The target was a glutaredoxin domain-containing protein from Chlorellaceae.

Target sequence: MGLGASRLTPEAMSAAKQLVDSTISGNKVVIFSKTYCPYCVKGKRALEKFLPKSKITAIELDGRNDGAAIQDYLLELTGGRSVPRVFIDGQFIGGGDDTDALARNGKLEVMLRNAGVL

Starting nanobody, numbered sequentially along the chain: QVQLQESGGGLVQAGGSLRLSCAASGRTSSINASGWFRQAPGKEREFVAAILLRNGKTYDADSVKGRFAISRDNAKNTVYLQMNSLKPEDTAVYYCAASSARVLSPVDSFYKYWGQGTQVTVSS

All structures and effects on binding described here were computed, and none has been tested by experiment.

The first variant carried L104F in the binder's CDR3 loop, where leucine made a backbone-to-backbone hydrogen bond with target F92. Predicted binding was greatly reduced, and the complex could not be modelled reliably. Phenylalanine can make the same backbone bond, so its bulky ring may have been hard to accommodate.

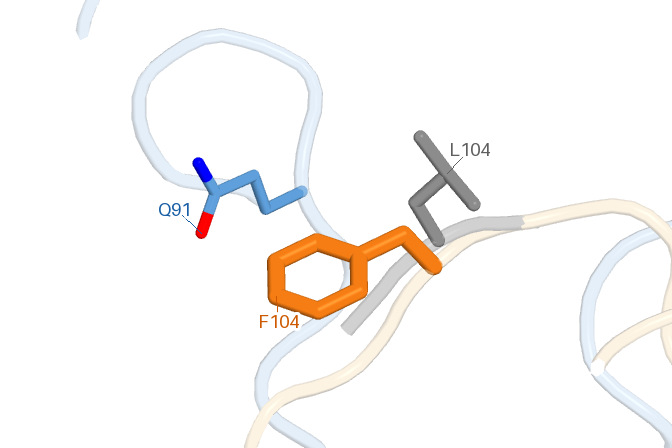
L104F is shown near target Q91, with the old side chain gray, the new one orange and target residues blue. Only one of the repeated predictions is pictured each time, with dashes for its possible hydrogen bonds; a bond that most other predictions lack is treated as absent in the text.

P106I and F110Y were made together in CDR3, where the proline rested against target Q91 and the phenylalanine against target F92. The modelled interface deteriorated sharply, leaving no dependable binding geometry. A branched side chain at 106 or an added hydroxyl at 110 could have fitted poorly, but their effects could not be separated.

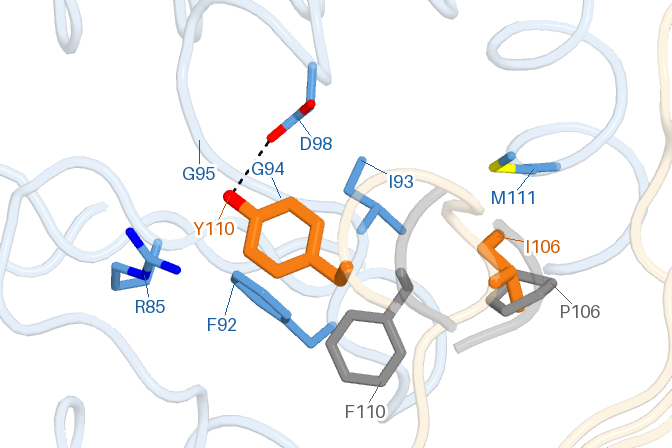
P106I and F110Y are shown with target F92, I93, G94 and M111.

A101N replaced a CDR3 alanine that lay against target T78. This variant was a better predicted binder and became the parent sequence. Asparagine kept the contact and added a hydrogen bond to the T78 backbone, suggesting that a longer side chain could reach more of this helix.

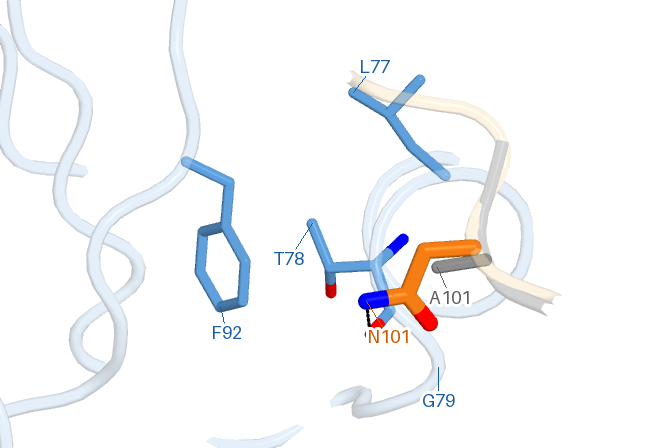
A101N is shown with target L77, T78, G79 and F92.

N101L then replaced that hydrogen-bonding asparagine, while F110L replaced a ring that now touched target F92, I93 and G94. The modelled interaction got stronger, and both changes were carried forward. L101 gave up the hydrogen bond but reached target F92 as well as T78, and L110 kept F92 and I93. Elsewhere, binder V107 gained contact with target L102 and M111, and binder D108 formed a salt bridge with target K107. The leucines probably suited the nonpolar surface around F92, though neither could be credited alone.

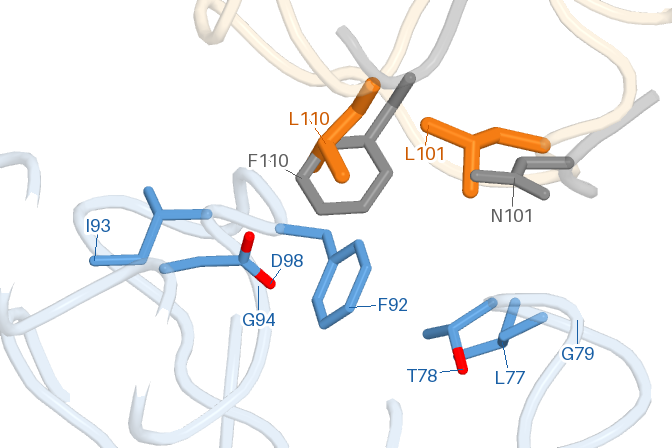
N101L and F110L are shown with target T78, F92, I93 and G94.

Y59F in CDR2 was paired with L104G. The tyrosine hydrogen-bonded to target D89 and N114 and lay against D89 and Q91, while the leucine made the backbone bond to target F92. The pair underperformed in silico. F59 retained only the Q91 contact, whereas G104 preserved the backbone bond. Binder P106 gained target I93, but binder V107 lost target L102. Removing the tyrosine hydroxyl was a plausible cost, although glycine may also have loosened the loop.

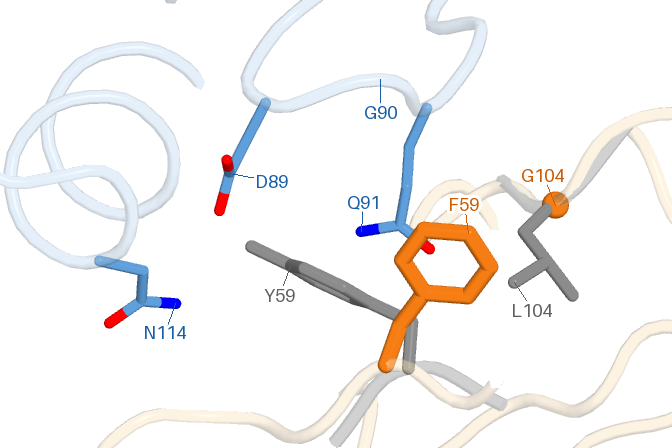
Y59F and L104G are shown with target D89, G90, Q91 and N114.

V103G removed a CDR3 side chain that nestled against target L77, F87 and F92. The result was a far poorer predicted binder with no trustworthy placement on the target. Valine probably anchored the loop in this hydrophobic cluster, which glycine would leave unfilled.

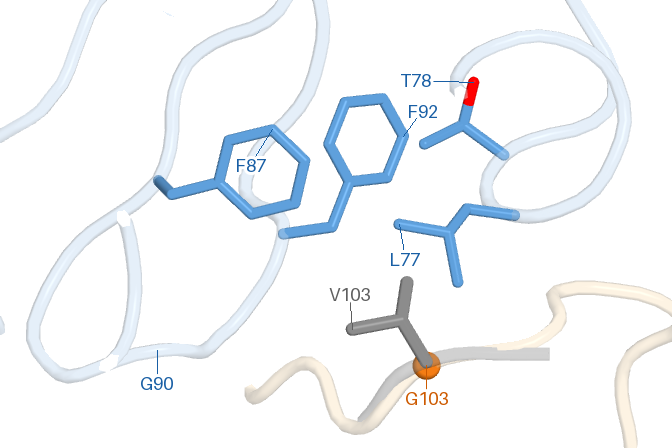
V103G is overlaid on the parent's pose, with target L77, F87 and F92.

L101E and L110I altered the leucine touching target T78 and F92 and the one touching target F92 and I93. Predicted binding was severely reduced, and the model settled on no clear arrangement. Glutamate may have brought an unpaired charge to a largely nonpolar patch, while isoleucine, which branches closer to the backbone, may have fitted less well than leucine.

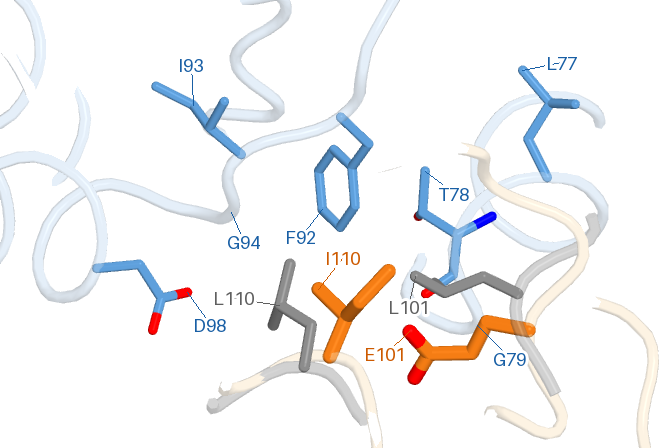
L101E and L110I are overlaid on the parent's pose, with target T78, F92 and I93.

S105T added a methyl group to the CDR3 serine that hydrogen-bonded to the backbone of target F92. Predicted binding was essentially unchanged, and the parent sequence was retained. Threonine kept the bond, although binder L101 lost target F92 and binder V103 lost target F87. Either small hydroxyl-bearing residue appeared adequate here.

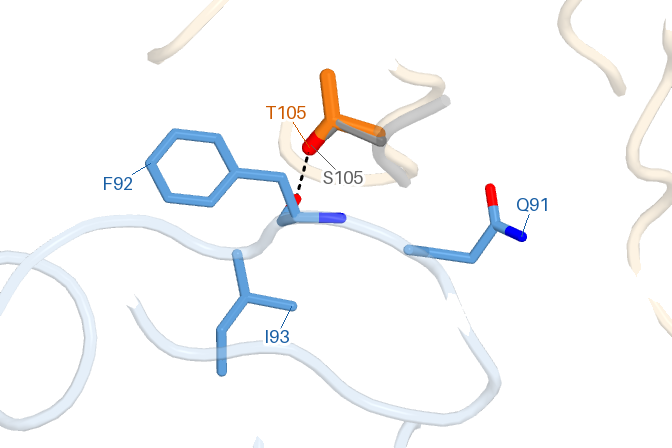
S105T is shown with target Q91, F92 and I93.

L101R and S105K replaced the leucine lying against target T78 and F92 and the serine bonded to the F92 backbone. This variant underperformed badly in silico and yielded no credible complex. Long, positively charged side chains are costly to bury, and either could have disrupted the close fit around F92.

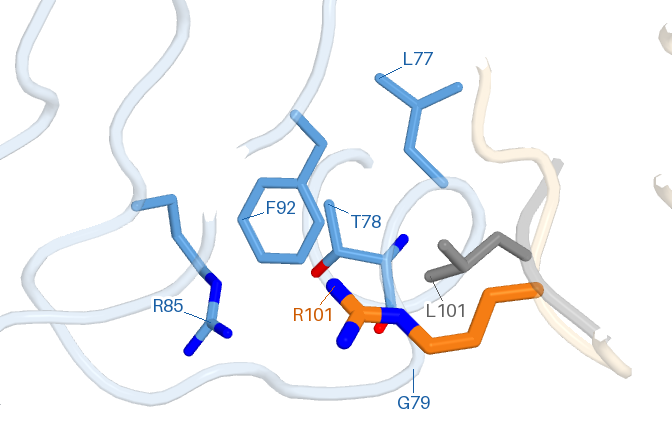
L101R is overlaid on the parent's pose, with target L77, T78, R85 and F92.

L104T and P106N changed the leucine whose backbone bonded to target F92 and the proline that by now touched target Q91 and M111. The modelled interface improved, making this the new parent sequence. T104 kept the backbone bond and added a hydrogen bond to Q91, while N106 stayed against Q91 but no longer reached M111. Polar side chains probably complemented the glutamine's amide. The added bond offered one explanation, but neither change was tried alone.

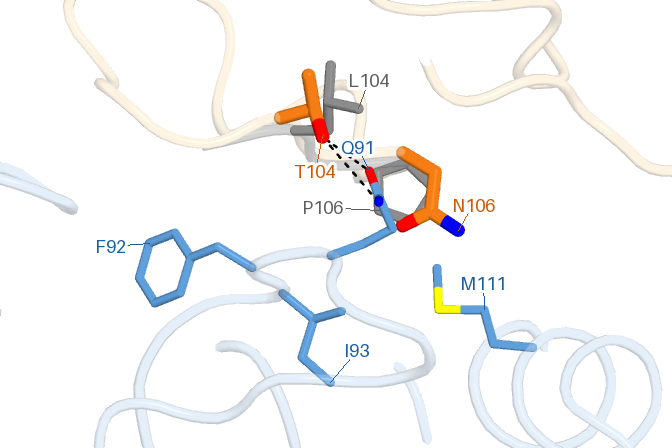
L104T and P106N are shown with target Q91, F92, I93 and M111.

S105D put a carboxylate in place of the hydroxyl at the serine bonded to target F92. The modelled interaction became much weaker, with no reliable bound structure. Serine and threonine can both donate a hydrogen bond to a backbone carbonyl. Charged aspartate cannot, and would probably be repelled by one.

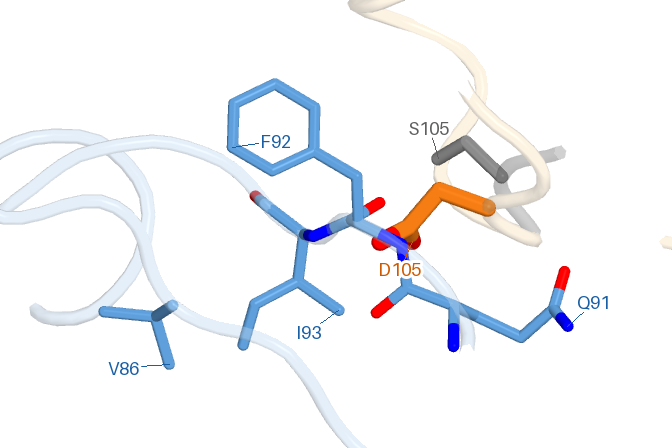
S105D is overlaid on the parent's pose, with target V86, Q91, F92 and I93.

L101P was combined with L110I, again changing the leucines that contacted target T78 and F92, and target F92 and I93, respectively. Predicted binding was heavily reduced, and the binder's position was left uncertain. Proline restricts the backbone and may have distorted CDR3. However, L110I had also accompanied L101E, so it could have contributed to both losses.

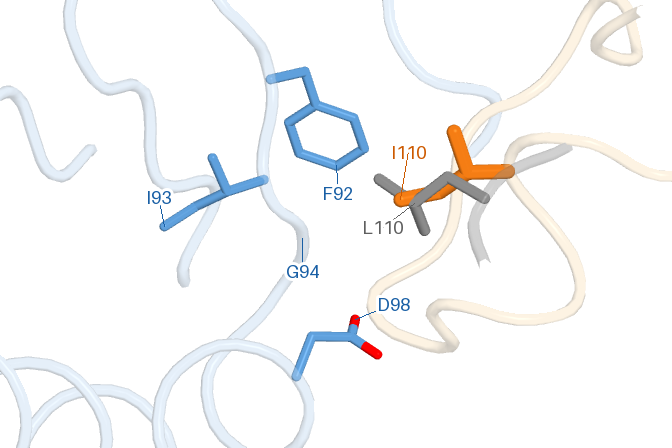
L110I is overlaid on the parent's pose, with target F92, I93, G94 and D98.

L101G and V103I removed the side chain touching target T78 and F92 and enlarged the one touching target L77, F87 and F92. The modelled interface deteriorated greatly. G101 only grazed target E76, L77 and T78. I103 kept the valine's partners and added T78 and a backbone bond to L77, and binder L110 gained target G94. Farther away, binder Y59 lost target D89 and binder V107 lost target M111. The missing leucine or the larger isoleucine may have shifted the whole binder, showing how local gains can come with distant losses.

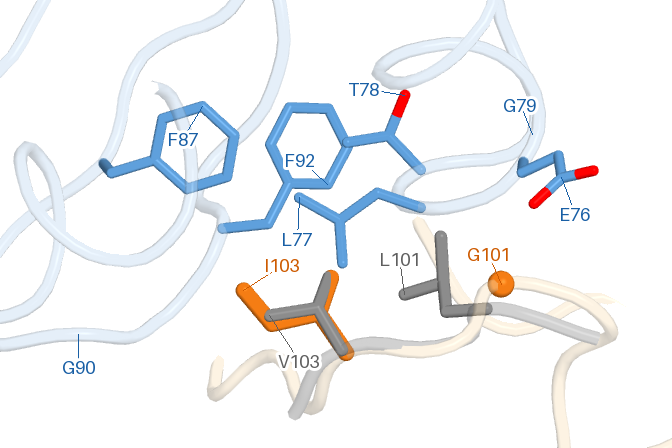
L101G and V103I are shown with target L77, T78, F87 and F92.

Y59F and L110I were tried together. The tyrosine hydrogen-bonded to target D89 and touched D89 and Q91, and the leucine touched target F92 and I93. The combination was a much poorer predicted binder. F59 kept only Q91, I110 kept only F92, and binder V103 lost target F87. A new salt bridge between binder R102 and target E76 apparently could not compensate for the missing hydrogen bond and thinner hydrophobic packing.

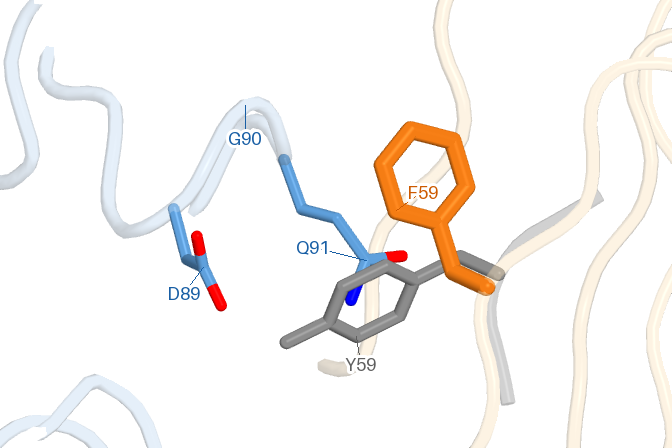
Y59F is shown with target D89, G90 and Q91.

Y59F, at the tyrosine bonded to target D89, was also paired with V107F, at a CDR3 valine that sat against target I93, L102 and M111. In silico, this variant underperformed by a wide margin. F59 still touched D89 and Q91 but made no hydrogen bond. F107 contacted target D98 and L102, losing I93 and M111, and binder V103 lost target F87. The ring was probably too large for the valine's niche, though the missing hydroxyl may have shared the cost.

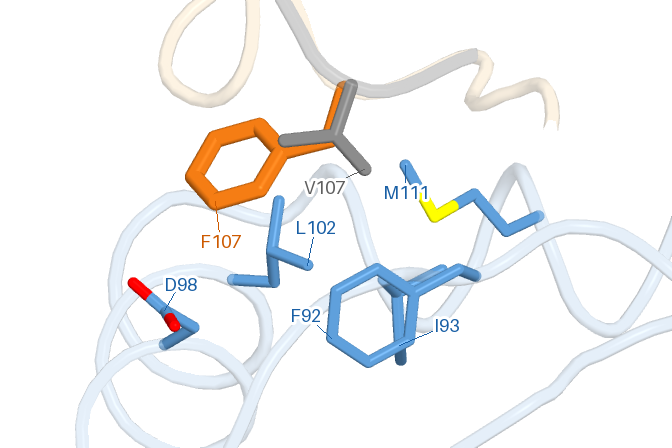
V107F is shown with target I93, D98, L102 and M111.

The best design overall carried A101L, L104T, P106N and F110L. It was a far better predicted binder than the starting nanobody, with a confidently modelled interface.

Final sequence: QVQLQESGGGLVQAGGSLRLSCAASGRTSSINASGWFRQAPGKEREFVAAILLRNGKTYDADSVKGRFAISRDNAKNTVYLQMNSLKPEDTAVYYCAASSLRVTSNVDSLYKYWGQGTQVTVSS

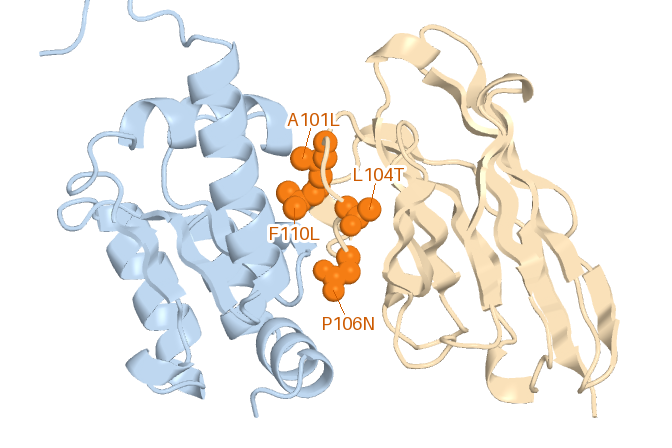
The final complex is shown with the target pale blue, the binder pale orange and side chains that differ from the start as orange spheres.

For this target, the predictions favored a CDR3 running along the strand from Q91 to I93, held by backbone hydrogen bonds from binder 104 to target F92 and from binder R102 to target L77. Medium-sized aliphatic side chains supplied most of the nonpolar contact: binder L101 against target T78 and F92, binder V103 against target L77, F87 and F92, binder V107 against target I93, L102 and M111, and binder L110 against target F92 and I93. The polar positions favored serine or threonine at 105 for the target F92 backbone, threonine at 104 with asparagine at 106 beside target Q91, and tyrosine at 59 for target D89.

The clearest changes to avoid, each greatly reducing predicted binding on its own, were phenylalanine at binder position 104, glycine at 103 and aspartate at 105. The predictions also disfavored charge, proline or glycine at 101, lysine at 105, phenylalanine at 59 or 107, and isoleucine at 110, but these appeared only in pairs, so their individual costs remained uncertain.